The nanobody in this study covers a mostly helical surface of holo-[acyl-carrier-protein] synthase from Polaromonas sp., along with neighbouring loop and strand residues. All structures and outcomes here are computed, not measured.

Target: MIYGVGTDICDVRRIRASLERHGERLAQKILSEAELATWKERSERWPDRGVRYLATRFSAKEAFSKAIGLGMRMPMTWRHCEISKAASGKPEIVLHGPLKDWFETRQLSVHVSVTDENEYAASFCVVEKNDF

Starting nanobody: QVQLQESGGGLVQAGGSLRLSCAASGTDFRLDTMGWYRQAPGKEREFVATIFSSGSANYADSVKGRFTISRDNAKNTVYLQMNSLKPEDTAVYYCAVSDVLSGGKRYWGQGTQVTVSS

Computed backbone of the complex, before any changes:
């Protein structure tokens, strides 16, 4: 059963401007520990790819927040919603802390698709409620 | 320091319209999620509307089709257009921000009174 869907389009230029104003602090507030490590590595080698990485994660987390119906209300937080890759390379959402507990207690599952092109990152998220 | 200042409240007859504004400072407004909440006397504060950084919006069922939330990033301002007002919409309306640079911490304005007479 579909619990909710969410989509988000993020203008990469907004992320770039915010990174210029706030530096690494912005990334630290948006990204999980694992994501932050990846962001640092990419930013050191290719600054533009670091900006895009952050934009894709921002977009995916907003899409997820819409799909679960909370928006940015607790227990939804940026850092507890991690975008990872399966062995196949497919993006997947890994939840942490109170957000994970909230999600699992409701017997939800999630699928995410993430893309970026030119000046935009876009994400689509489907959350399902599992029947017994 | 994050500050939110609401304006536009007042007294209006049922069926009328009001437009609320909320000016934000001390935040990176372009990345923030903004929202409106309301609290009637003796009741808990309830969600009214939210607008994401992308410009997309969600509404409480009780206000869908009557209220529209919007944002102006150049003015760091969020709006709530309230049409077809009902006496049940009478409340103090609060602006809220989920501030990305504070890790999503929520800040509230002081509130503006909306009173809808029958």
């Amino acid at each position: 059963m579909i619990y909710g869907v969410g989509t988000d389009i993020c203008d990469v230029r907004r992320i770039r401007a915010s990174l210029e104003r706030h530096g690494e602090r912005l990334a630290q507030k948006i990204l999980s520990e694992a994501e932050l490590a990846t962001w640092k590595e990419r930013s050191e080698r290719w600054p533009d790819r670091g900006v895009r990485y952050l934009a894709t994660r921002f977009s995916a987390k907003e899409a997820f927040s819409k799909a679960i119906g909370l928006g940015m209300r607790m227990p939804m937080t940026w850092r507890h919603c991690e975008i990872s890759k399966a062995a196949s390379g497919k993006p997947e959402i890994v939840l942490h802390g109170p957000l994970k507990d909230w999600f699992e207690t409701r017997q939800l599952s999630v699928h995410v698709s993430v893309t970026d092109e030119n000046e935009y990152a876009a994400s689509f998220c489907v959350v399902e409620k599992n029947d017994f | 320091q994050v500050q939110l200042q609401e304006s536009g409240g007042g007294l209006v007859q049922a069926g009328g319209s009001l437009r609320l504004s909320c000016a934000a400072s001390g935040t990176d407004f372009r990345l923030d999620t903004m929202g409106w909440y309301r609290q009637a006397p003796g009741k808990e504060r309830e969600f009214v509307a939210t607008i994401f950084s992308s410009g997309s919006a969600n509404y409480a069922d009780s206000v869908k089709g009557r209220f529209t939330i919007s944002r102006d990033n150049a003015k760091n301002t969020v709006y709530l257009q309230m049409n077809s007002l009902k006496p049940e919409d009478t409340a103090v309306y609060y602006c809220a921000v989920s501030d990305v640079l504070s890790g999503g911490k929520r800040y509230w304005g002081q509130g503006t009174q909306v009173t809808v007479s029958s």

Numbering runs sequentially along each chain, without an antibody scheme. Each round mutates the parent sequence, the best nanobody so far.

## Round 1: D28E and F52I

In CDR1, D28 hydrogen-bonds to target S18 and H22 and forms a salt bridge with R21. In CDR2, F52 lies against target K66 and G71. With D28E and F52I, engagement will likely be enhanced, and both are carried forward.

E28 keeps those polar bonds and adds packing against target S18, perhaps through its longer reach. I52 shifts to target E62. Neither mutation can be credited separately.

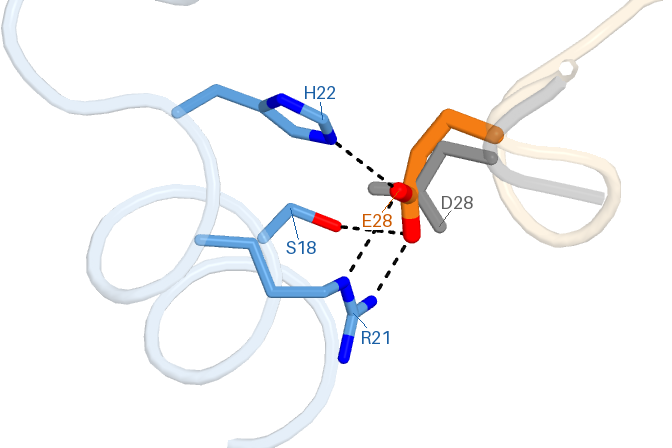
D28E beside target S18, R21 and H22, with the old side chain gray, the new one orange and the target's residues blue. These views use one predicted model apiece and draw its polar contacts as dashes; some don't hold up in repeat predictions, and the text doesn't count them.

## Round 2: T33I, I52V and D99E

T33 in CDR1 rests on target M72, I52 meets target E62, and D99 in CDR3 grazes target W78. The triple variant is predicted to be a far weaker binder than the parent sequence.

It cannot be placed reliably on the target, so no contacts explain the loss.

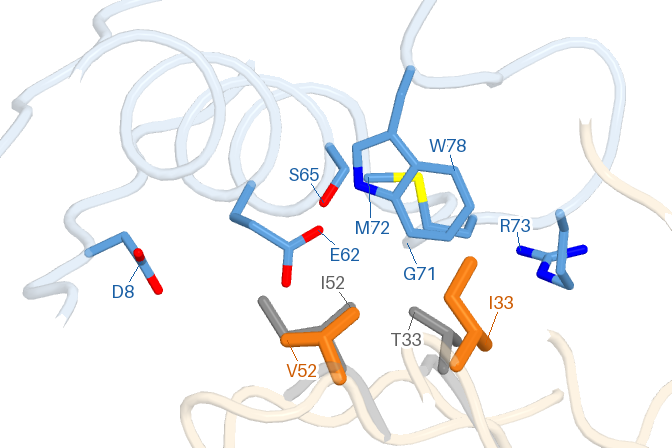
T33I and I52V near target E62 and M72, overlaid on the earlier pose.

## Round 3: S54D and S98K

S54 in CDR2 hydrogen-bonds to target D8, and S98 in CDR3 to the backbone of target M72. With both mutated, the modelled grip loosens sharply.

No dependable complex emerges. Two small polar residues become charged at once, and their effects cannot be separated.

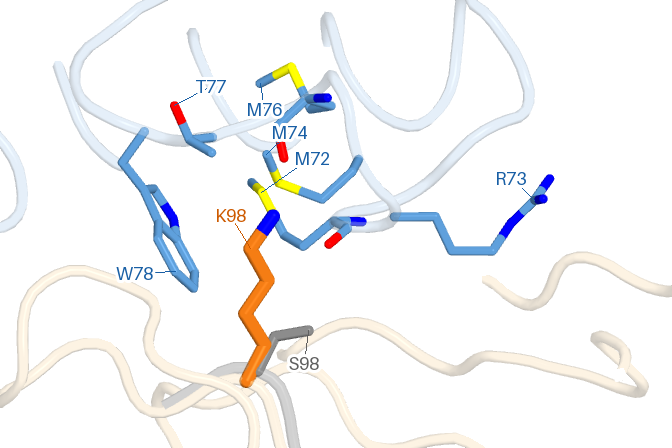
S98K near target M72, M76 and W78, overlaid on the earlier pose.

## Round 4: L31N

L31 in CDR1 nestles among target I15, L26 and F58. If the binder takes on L31N, engagement will likely be severely impaired.

The binding position becomes uncertain. This hydrophobic patch probably offers an amide little in exchange for the water it must shed.

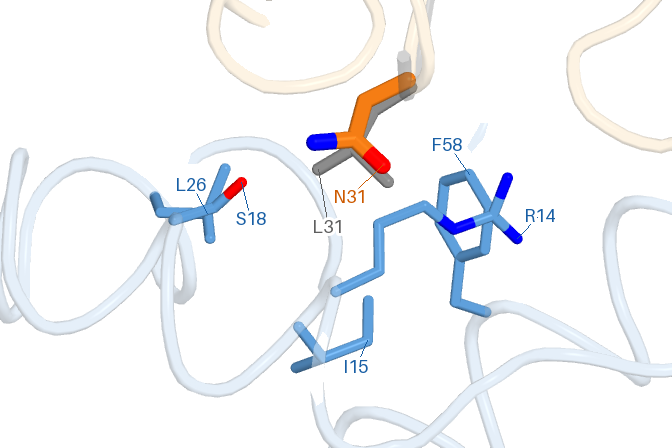
L31N among target I15, L26 and F58, overlaid on the earlier pose.

## Round 5: T33I and G103W

T33 contacts target M72, while G103 in CDR3 brushes target K29, T77 and W78. This variant is expected to bind far more weakly than the parent sequence.

No trustworthy pose results. T33I, shared with round 2, is a suspect, though tryptophan's bulk could also be responsible.

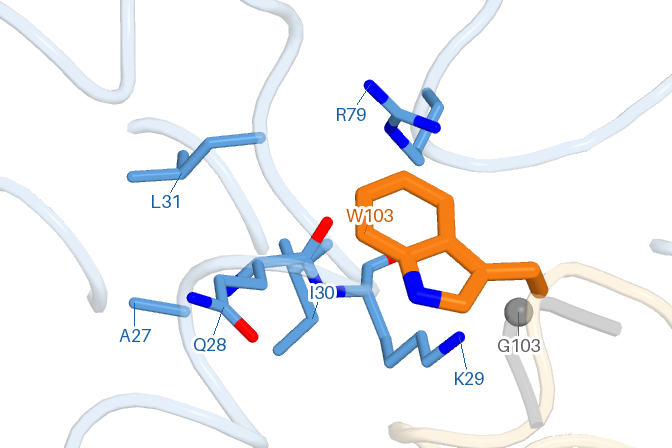
G103W near target K29 and R79, overlaid on the earlier pose.

## Round 6: E28T and G104M

E28 engages target S18, R21 and H22, and G104 in CDR3 skims target W78. The variant's predicted grip slackens greatly.

Its placement is unresolved. Short, neutral threonine cannot keep the salt bridge, but losing a flexible glycine may matter too.

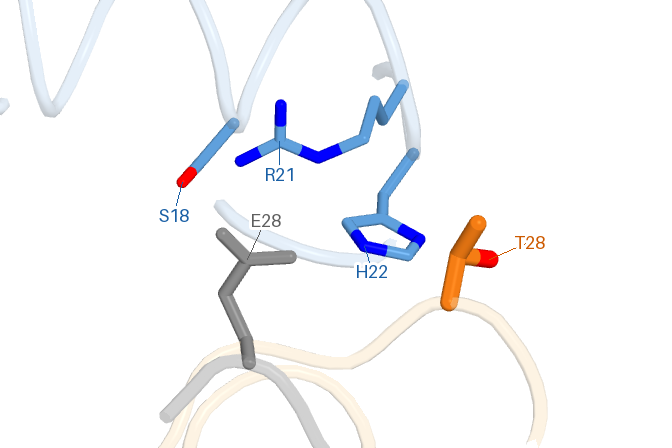
E28T beside target S18, R21 and H22, overlaid on the earlier pose.

## Round 7: R30S, I52F and S54D

R30 in CDR1 leans on target R14 and bonds to it through the backbone. I52 touches target E62, and S54 bonds to target D8. With these mutations, engagement will likely improve, and all three join the parent sequence.

S30 makes only light contact with target R14, possibly easing repulsion between arginines. The restored F52 regains target K66 and G71. D54 forms a salt bridge with target K66 and bonds to the backbone of I9, despite the like charge of D8 nearby. Credit is shared, but S54D, also present in round 3, is evidently tolerated in this setting.

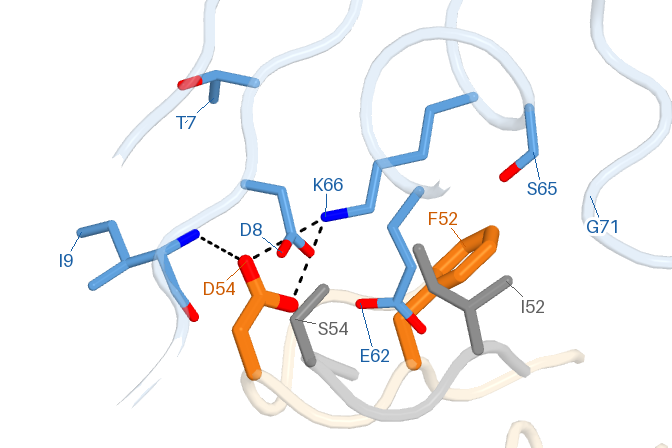
S54D and I52F around target D8, I9, K66 and G71.

## Round 8: S30F and L101T

S30 sits lightly against target R14. L101 in CDR3 contacts target H22 and L26 and makes a backbone hydrogen bond with R25. The double variant is predicted to be a weaker binder than the parent sequence.

F30 packs against target R14, but T101 retains only H22, and binder L31 also loses target L26. Thinner hydrophobic coverage may outweigh the new ring contact.

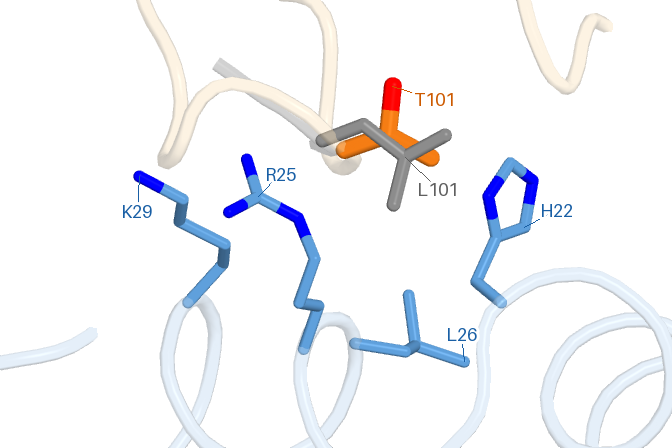
L101T near target H22, R25 and L26.

## Round 9: S98K

S98 now rests against target M72. With S98K alone, the modelled grip tightens, and the mutation is kept.

K98 spans target M72 and W78 and hydrogen-bonds to the backbone of M76. Binder A96 and R106 also reach target M72, although a few contacts elsewhere lapse. Lysine probably suits this loop because its long hydrocarbon stem packs while its amine reaches a carbonyl. Both round 3 mutations are now in the parent sequence, suggesting that their effect depends on positions 30 and 52.

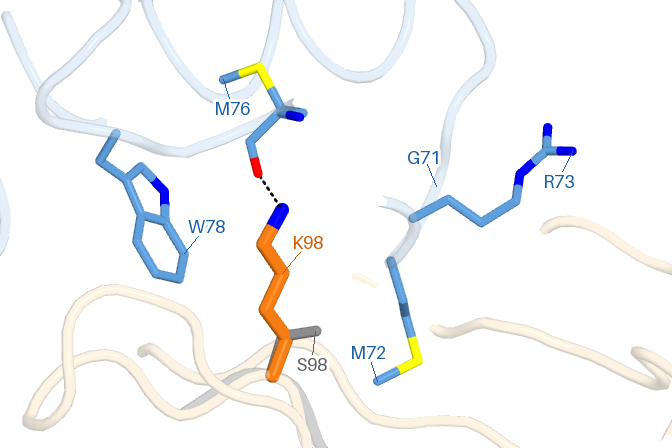
S98K beside target M72, M76 and W78.

## Round 10: L101E, G104E and R106K

In CDR3, L101 touches target H22, G104 grazes W78, and R106 lies against M72. If the binder takes on these mutations, engagement will likely suffer badly.

E101 moves to target K29, E104 meets M74, and K106 stays with M72. Neither glutamate gains a salt bridge, so the cost of partly burying their charges may go unpaid.

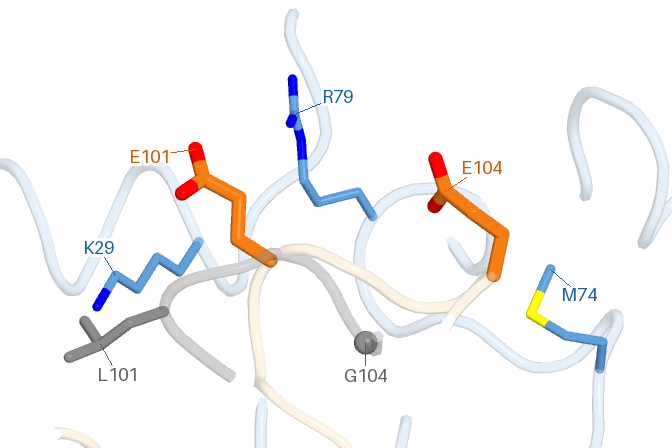
L101E and G104E near target K29 and M74, with the old binder overlaid on the new pose.

## Round 11: G103Y

G103 lies at the fringe of target K29, T77 and W78. The G103Y variant is predicted to bind about as well as the parent sequence, which stays unchanged.

Y103 lies against target K29 and R79. This edge apparently accommodates a ring without rewarding the extra contact.

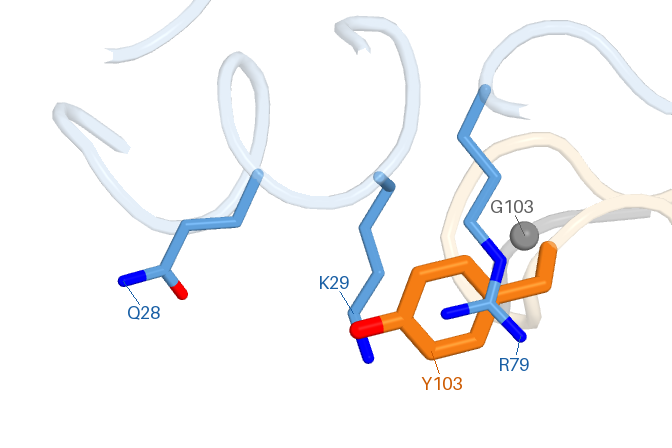
G103Y beside target K29 and R79.

## Round 12: V100N

V100 in CDR3 fits against target I30 and W78. The computed grip of V100N loosens dramatically.

N100 keeps touching target W78 and gains a hydrogen bond to it, but loses I30. That bond seemingly cannot replace hydrophobic packing.

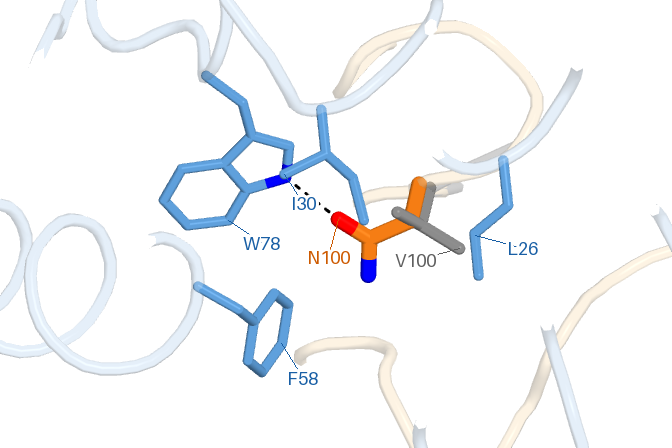
V100N among target L26, I30, F58 and W78.

## Round 13: T50P and F52S

In CDR2, T50 hardly reaches target M72, while F52 covers target K66. With both mutations, engagement will likely be impaired.

P50 contacts target M72 and S52 hydrogen-bonds to K66. Other hydrogen bonds appear, but binder K98 loses its bond to target M76. That loss, the missing ring or proline's backbone constraint could be responsible.

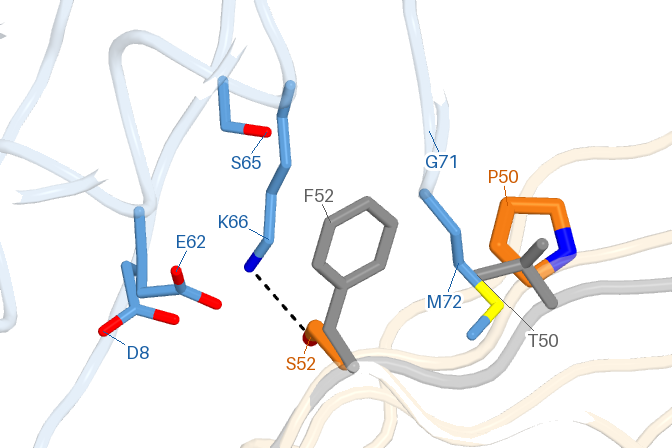
F52S and T50P near target K66 and M72.

## Round 14: D54E, L101Q and G103N

D54 pairs with target K66 near D8, L101 touches target H22, and G103 skirts K29, T77 and W78. This variant is expected to be a far weaker binder than the parent sequence.

E54 keeps both charge interactions, Q101 hydrogen-bonds to target H22, and N103 bonds to the backbone of W78 and R79. These contacts do not explain the decline, though it again accompanies a polar replacement for L101.

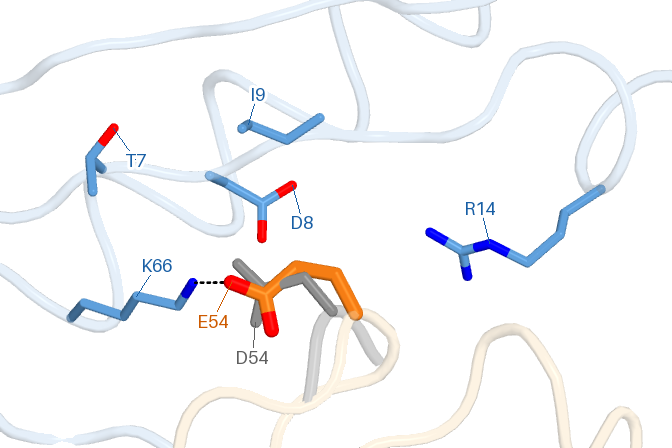
D54E near target D8 and K66.

## Round 15: M34F

M34 in CDR1 has only marginal contact with target M72. The modelled grip of M34F neither tightens nor loosens, and the parent sequence stands.

F34 remains just as peripheral, which probably explains the indifference.

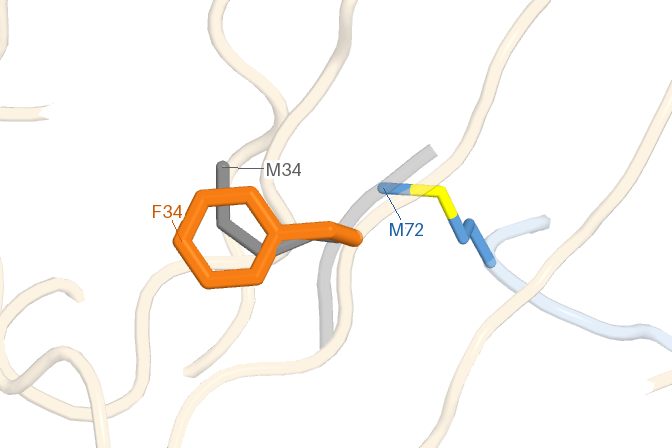
M34F near target M72.

## The resulting nanobody

The best design comes from round 9 and carries D28E, R30S, S54D and S98K. It is predicted to bind far better than the starting nanobody, with a confidently modelled interface.

Final nanobody: QVQLQESGGGLVQAGGSLRLSCAASGTEFSLDTMGWYRQAPGKEREFVATIFSDGSANYADSVKGRFTISRDNAKNTVYLQMNSLKPEDTAVYYCAVKDVLSGGKRYWGQGTQVTVSS

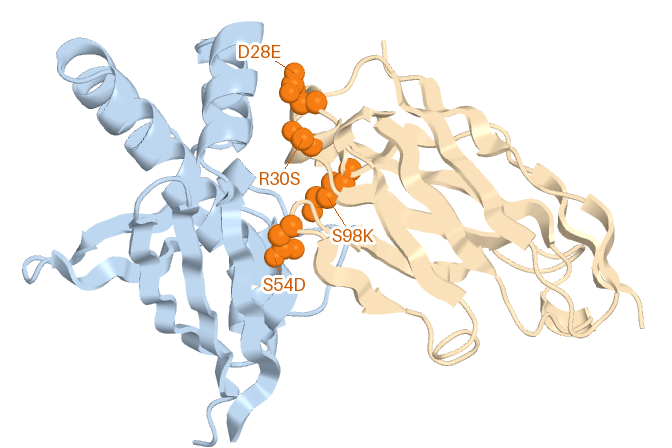
The final complex, with the target pale blue, the binder pale orange and side chains that differ from the start as orange spheres.

## What this target wants

The predictions favor hydrophobic side chains at binder L31, against target I15, L26 and F58, and at binder V100, against target I30 and W78. They also favor lysine at binder position 98, reaching target M72, M76 and W78.

Support from combined mutations is less direct. It points to binder acids at 28 and 54, facing target R21 and K66, with serine at 30 beside target R14, phenylalanine at 52 over K66, and leucine at 101 against H22.

The modelling argues against asparagine at binder positions 31 and 100 and, more tentatively, against T33I and polar residues at 101. Extra aromatic bulk at 34 or 103 brings no predicted gain.